Biochemist: How does a binder grip exposed strands that mix small, polar and aromatic side chains, with acidic residues alongside? The target is a PsbP C-terminal domain-containing protein from Nocardioides gansuensis.

Target: MAATAACVVLLGGCTSGGADGPPAGVPGGETATTEADSVAPTSEPNEGTPSVEPADGKLYEMESSRFRLPKKWYVTSGSASGQMAAYALPSLTMTARDWPDLASETEYMAAETLKERQKGGKYRRVEDIELPICSAYQIVGHNRADDEYEIVVGCTARGRQYHYSFATGEGGDEVIRPVMESIFASMEWD

Starting minibinder: MMTKKEKKFFRRLVRKAAKLVLREIKKSDFKDDDEYADAVLSHLSFVTPEMYDDAKEQVLKVIKKQ

A model of the two together, with the target as the first chain:
């Protein structure tokens, strides 16, 4: 698991996109350390650790991956194995894409996706998400035309492009991020 | 009667679903955009008769931006 072990989900939404810059030079860094000395911390999250529980509704098979939707989500007509959309009333949506791409690199996709999204909303790139198959870009923002908060995650890996969008028309990050995390927790890539 | 929010959400859903269908059926199989849009809508089972004209307007917008 490339896990992100860092996802101390315990803390849930982590900092607001704090960039996790690498330490410059490591002279000694103590490394890791870091457990903090301040003891506070640990509440044991009994169920959210390392993250939310995986979604447990309908299984969706894509060309090279699969995931579950939460209960009471529905796949739209027109969905196929290379790209799909799903929704939950009254305002939640998801899209996924899993198809061949031998030419693009993750950083190119990130830059183009951010540029395209910024034409229609206030979007920014935040800390990457570590998926088992890749280090994926994460772009978050608010789409003006649809009045929705959106998280976009994607990468290229294994000669394929993966791209996921999660959005909510009510609330914001606190509403849609747990949904995204539960779907990713259920996901497997070939 | 749908609220404004519900209409906005369903229009977005129509546009998302239309983009998926447009990868699977070819414009060249149809005489014009109007006929093409109707074909796309025939694949969108969540569109009700009351919504049909509004949904078709949304599909036509997607087609014209291809």
């Amino acid at each position: 698991m490339a896990a992100t072990a860092a996802c101390v989900v315990l803390l849930g939404g982590c900092t607001s996109g704090g960039a996790d810059g690498p330490p410059a030079g490591v002279p000694g860094g103590e490394t890791a350390t870091t457990e903090a000395d301040s003891v506070a911390p640990t509440s044991e999250p009994n169920e959210g650790t390392p993250s939310v529980e995986p979604a447990d509704g309908k299984l969706y098979e894509m060309e090279s991956s699969r995931f579950r939707l939460p209960k009471k989500w529905y796949v739209t007509s027109g969905s196929a194995s290379g790209q799909m959309a799903a929704y939950a009333l009254p305002s939640l949506t998801m899209t996924a894409r899993d198809w061949p791409d031998l030419a693009s690199e993750t950083e190119y996709m990130a830059a183009e996706t951010l540029k395209e999204r910024q034409k229609g909303g206030k979007y920014r790139r935040v800390e990457d998400i570590e998926l088992p198959i890749c280090s994926a870009y994460q772009i978050v923002g608010h789409n003006r035309a649809d009045d929705e908060y959106e998280i976009v995650v994607g990468c290229t890996a294994r000669g394929r492009q993966y791209h996921y969008s999660f959005a909510t028309g009510e609330g914001g990050d606190e509403v849609i991020r747990p949904v995204m995390e539960s779907i990713f927790a259920s996901m497997e890539w070939d | 009667m749908m609220t404004k929010k519900e209409k906005k959400f369903f229009r977005r859903l129509v546009r998302k679903a239309a983009k998926l269908v447009l990868r699977e059926i070819k414009k060249s199989d149809f005489k014009d955009d109007d006929e093409y849009a109707d074909a796309v809508l025939s694949h969108l089972s969540f569109v009700t008769p009351e919504m049909y004209d509004d949904a078709k307007e949304q599909v036509l917008k997607v087609i014209k931006k291809q």

Structural biologist: It must cover nonpolar surface without stranding polar groups. The starting design lays its first helix across the site, helped by a later loop. All structures and binding outcomes here are computer predictions, not measurements.

Biochemist: What do K8Y, R15K and K16Q do to the binder?

Structural biologist: Predicted binding is reduced. Originally, Lys8 grazes target Asp147, Arg15 pairs with target Asp146, and Lys16 rests on target Thr93. The candidate has no reliable pose; shedding positive charge near acids may contribute.

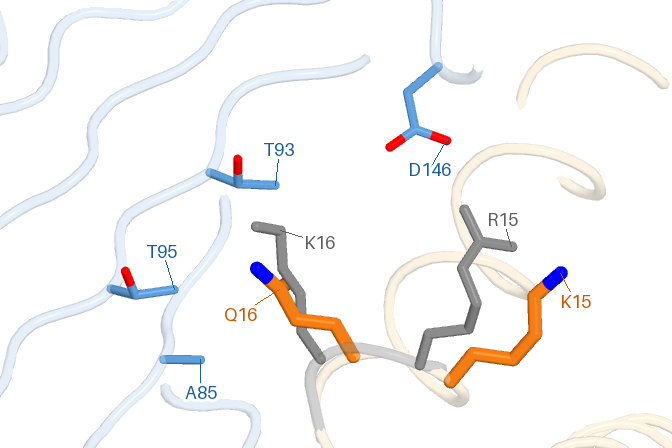
K16Q and R15K near target Thr93 and Asp146, with old side chains gray, new ones orange and target residues blue. In every panel, a dashed line is a polar contact in that particular model; the text goes by what most predictions agree on, which may be fewer bonds.

Biochemist: And L13M alone?

Structural biologist: It scores below the starting design. Binder Leu13 sits against target Thr76 and Tyr87, whereas methionine yields no dependable placement. Leucine's branched shape may matter as much as its hydrophobicity.

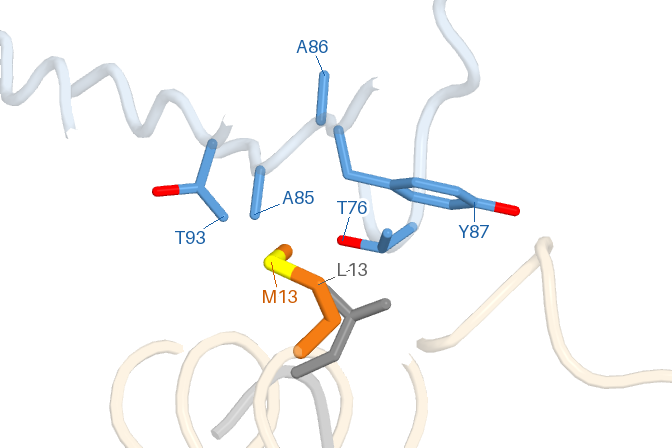
L13M beside target Thr76 and Tyr87.

Biochemist: What about E24D, further along that helix?

Structural biologist: It comes out ahead in the prediction and becomes the incumbent. Glutamate only brushes target Ala80; aspartate hydrogen-bonds to target Ser81 as the binder shifts. The shorter acid seems to suit that loop.

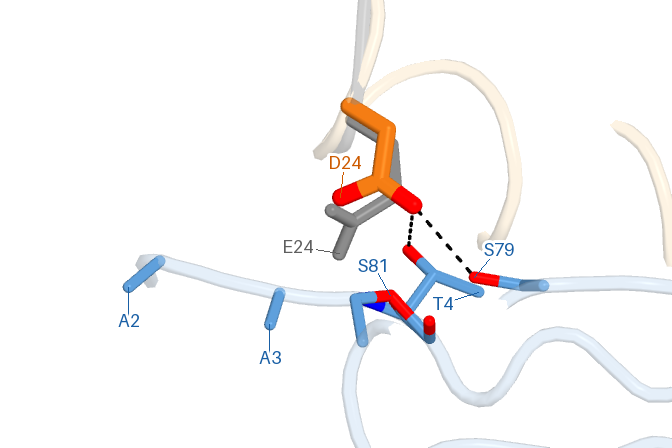
E24D near target Ser79 and Ser81, with the old binder overlaid on the new pose.

Biochemist: How do V21L and S45N fare?

Structural biologist: They are predicted to stabilize the complex, and both stay. The pose moves, and Leu21 in the first helix skims target Ser77 and Gly78, where valine had no regular partner. In the binder's loop, serine grazed target Thr76, while Asn45 packs against target Ser77. Either longer side chain could be responsible.

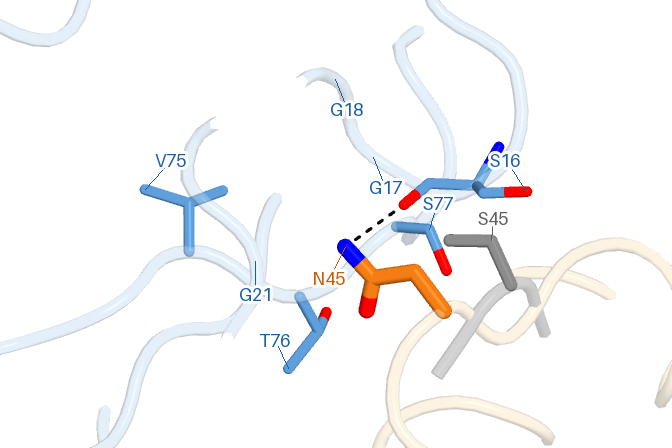
S45N beside target Val75, Thr76 and Ser77.

Biochemist: Suppose we add K8F, L20M and T48L.

Structural biologist: That candidate scores far below the incumbent. In an altered pose, Phe8 touches target Asp146 and Asp147 but loses lysine's salt bridge to the latter, a plausible cost. Met20 keeps leucine's contacts with target Gln83, Met84 and Ala85, adding a backbone hydrogen bond to Gln83. Binder position 48 remains unengaged.

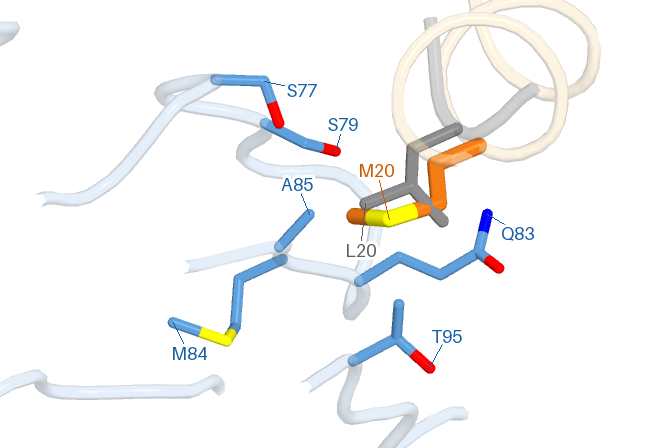
L20M against target Gln83, Met84 and Ala85.

Biochemist: What happens with E6Q, T48K and M51Q?

Structural biologist: Predicted binding is improved, so all three carry forward. None consistently touches the target, before or after. Elsewhere, binder Lys16 gains a hydrogen bond to target Thr93, and His43 in the second helix bonds backbone to backbone with target Gly78. The effect appears indirect, and the local contacts don't explain it.

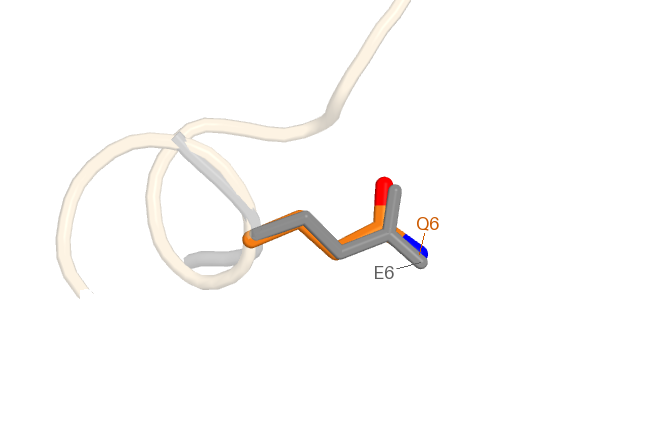
E6Q, with no target residue close enough to draw.

Biochemist: And D24V?

Structural biologist: It is predicted to destabilize the complex greatly. Aspartate packs against target Ala80 and Ser81 and hydrogen-bonds to the serine's backbone; valine keeps none of this. The binder moves, its Arg12 loses a bond to target Asp146, and its Lys16 loses bonds to target Thr93 and Glu148. Asp24 may help position the whole helix.

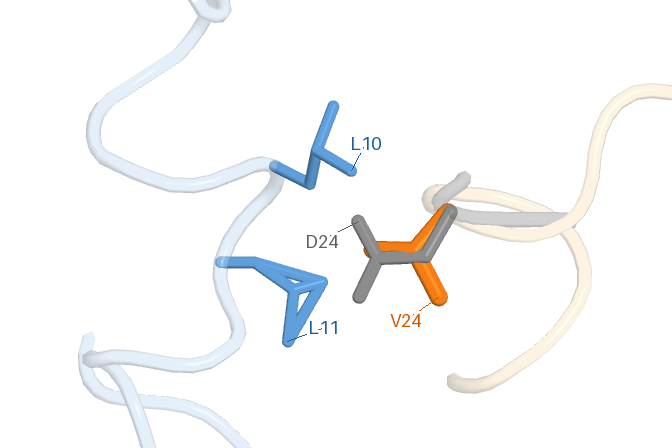
D24V near target Leu10 and Leu11, with the old binder overlaid on the new pose.

Biochemist: Consider K8F, L13E and N45Y.

Structural biologist: I'd expect a much weaker binder from the prediction. No convincing pose emerges. The substitutions remove Lys8's salt bridge, put a charge at Leu13's packing site, and replace Asn45, which hydrogen-bonds to target Val75's backbone. Any could be costly.

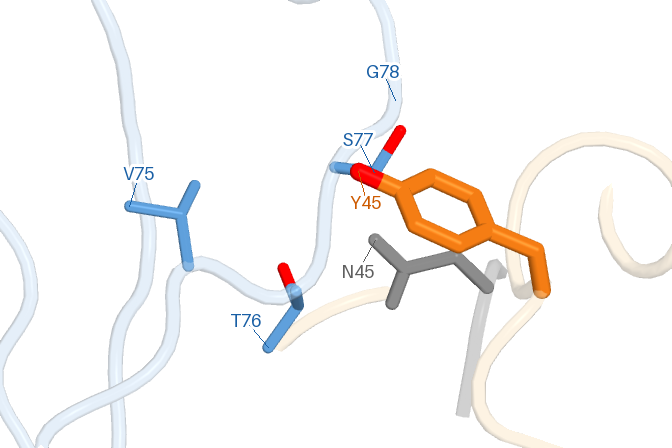
N45Y near target Val75, Thr76 and Ser77, with the variant overlaid on the earlier pose.

Biochemist: Where do K16N, R23L and D24V land?

Structural biologist: Far behind in the prediction. Asn16 merely grazes target Thr93 and Thr95, without lysine's hydrogen bond or its salt bridge to target Glu148. Leu23 meets target Trp99, as arginine does, and Val24 now meets it too, leaving Ala80 and Ser81. D24V is damaging alone, so the others' share is unclear.

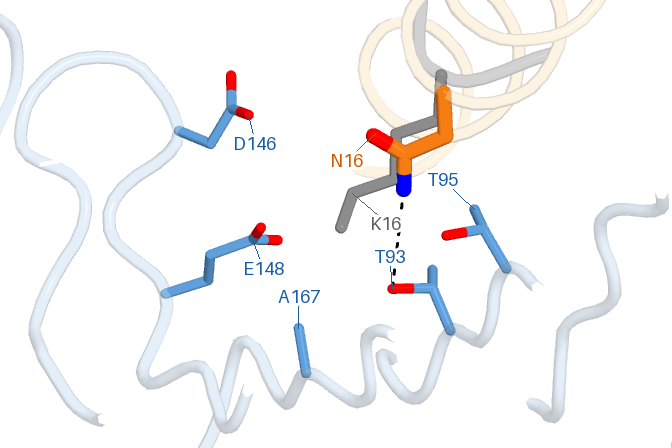
K16N near target Thr93, Thr95 and Glu148.

Biochemist: What of K5H and F46N?

Structural biologist: Predicted binding is sharply reduced. Binder Lys5 has only a glancing contact with target Glu170, which histidine loses. Binder Phe46 covers target Thr76, whereas asparagine just brushes target Val26 and Gly28 in a displaced pose. Losing the aromatic cover is my suspicion, though it isn't isolated.

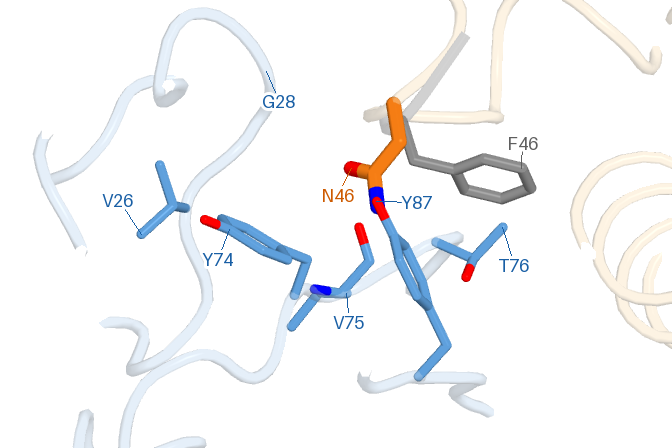
F46N near target Val26, Gly28 and Thr76, with the old binder overlaid on the new pose.

Biochemist: How about R23Y with H43Q?

Structural biologist: Predicted binding is essentially unchanged, so the incumbent stays. Tyr23 keeps arginine's contact with target Trp99 and adds target Gln83. At binder position 43, a backbone hydrogen bond to target Ser77 replaces the one to Gly78. The extra packing brings no evident net gain.

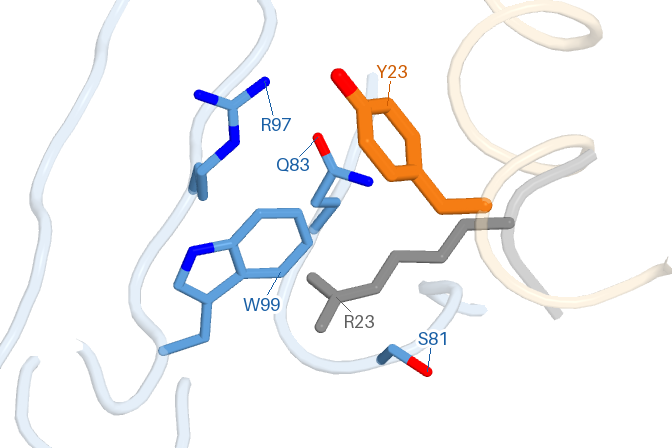
R23Y beside target Gln83 and Trp99.

Biochemist: And R23Y with L20I and L41V?

Structural biologist: This candidate scores above the incumbent and replaces it. Ile20 retains leucine's partners and also reaches target Thr95, while Tyr23 again spans target Gln83 and Trp99. Binder position 41 stays out of contact, and Asp24 stops packing against target Ser81. Isoleucine's branching may fit the strands better, but the credit belongs to the set.

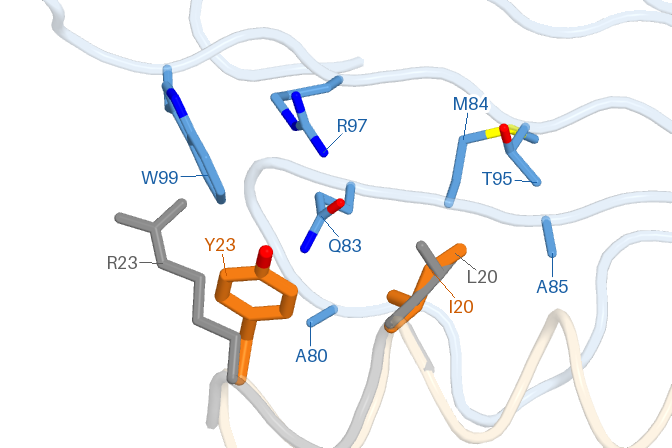
L20I and R23Y near target Gln83, Ala85, Thr95 and Trp99.

Biochemist: What do A17V and H43Q offer?

Structural biologist: They come out about level in the prediction and aren't kept. Val17 in the first helix presses on target Thr76, which alanine only skims. Gln43, like the incumbent's histidine, makes a backbone hydrogen bond to target Ser77, so that side chain may matter little.

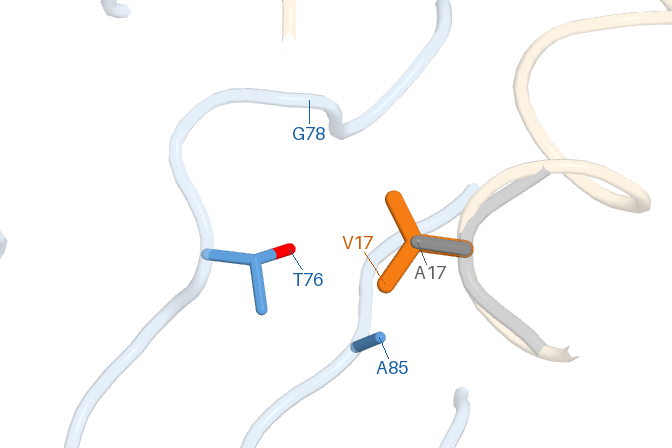
A17V beside target Thr76, with the old binder overlaid on the new pose.

Biochemist: Now L13A, R15K and K16H?

Structural biologist: Together they are predicted to destabilize the complex severely. The model cannot place this binder with confidence. Alanine offers target Tyr87 less surface, lysine lacks arginine's forked group for target Asp146, and mostly neutral histidine is a poor partner for target Glu148. These possible costs can't be separated.

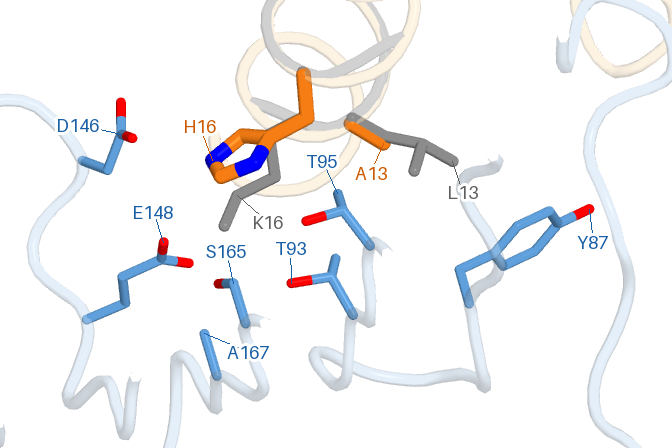
K16H and L13A near target Tyr87, Thr93 and Glu148, with the variant overlaid on the earlier pose.

Biochemist: Do V14T and L44M matter?

Structural biologist: The candidate scores about the same, leaving the incumbent in place. Binder position 14 has no persistent contact either way, and Met44 in the loop grazes target Ser77 just as leucine does. Both seem peripheral.

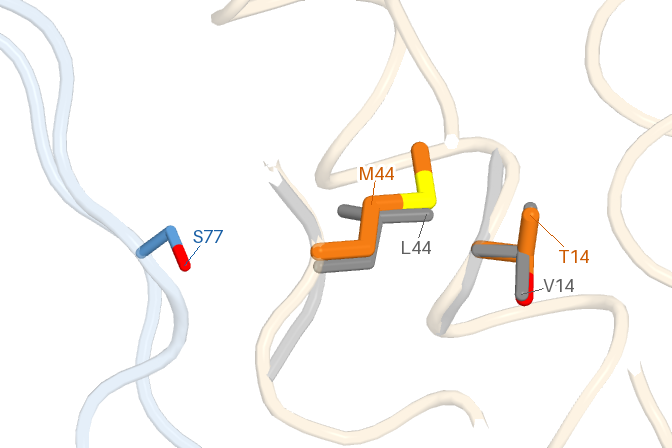
L44M and V14T, with target Ser77.

Biochemist: What about L13F and N45H?

Structural biologist: This is expected to be a far weaker binder. Phe13 adds target Ala85, Ala86 and Thr93 to leucine's contacts, but the pose shifts. His45 hydrogen-bonds to target Ser77 yet loses asparagine's packing and its bond to target Val75. The larger ring may crowd the site, or the loop may lose its hold.

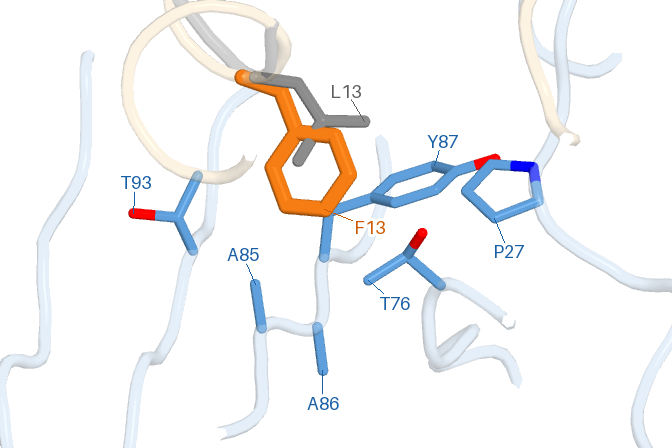
L13F among target Thr76, Ala85, Tyr87 and Thr93, with the old binder overlaid on the new pose.

Biochemist: And F9Y, K16W and D24A?

Structural biologist: They fall well behind in the prediction. No trustworthy pose remains. Binder Phe9 nestles against target Tyr87 and Leu89 through Thr93, where an added hydroxyl might not fit. Tryptophan also removes Lys16's charge, and alanine removes Asp24's carboxylate, so the cause is unresolved.

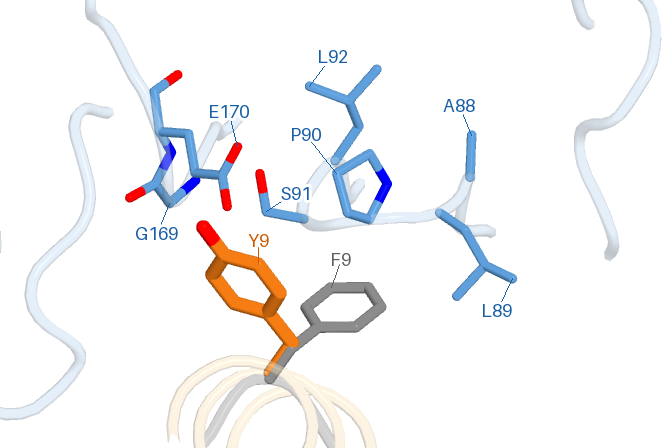
F9Y near target Leu89, Pro90 and Leu92, with the variant overlaid on the earlier pose.

Biochemist: Which design is best overall?

Structural biologist: The one carrying E6Q, L20I, V21L, R23Y, E24D, L41V, S45N, T48K and M51Q. It scores far above the start, with a confidently predicted interface.

Its sequence: MMTKKQKKFFRRLVRKAAKILLYDIKKSDFKDDDEYADAVVSHLNFVKPEQYDDAKEQVLKVIKKQ

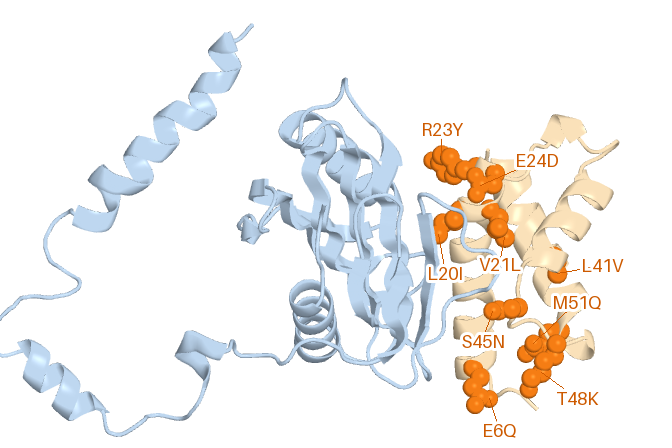
The final complex, with the target pale blue, the binder pale orange and side chains differing from the start as orange spheres.

Biochemist: So what does this target want?

Structural biologist: The predictions favor a helix with a nonpolar stripe: Phe9 and Leu13 at target Tyr87, Ile20 over target Gln83 through Ala85, and Tyr23 or arginine at target Trp99. Beside it, binder Lys8, Arg12, Arg15 and Lys16 supply positive charge for target Asp146, Asp147 and Glu148. A short acid suits binder position 24, near target Ala80. In the binder's loop, Asn45's amide and Phe46's ring hold the target's Val75 to Ser77 stretch.

Avoid methionine at binder position 13 and valine at 24, each unfavorable alone. Other replacements of Leu13, loss of those positive charges, and bulky rings at 45 also look unfavorable, though only in combinations. More contact does not by itself improve predicted binding.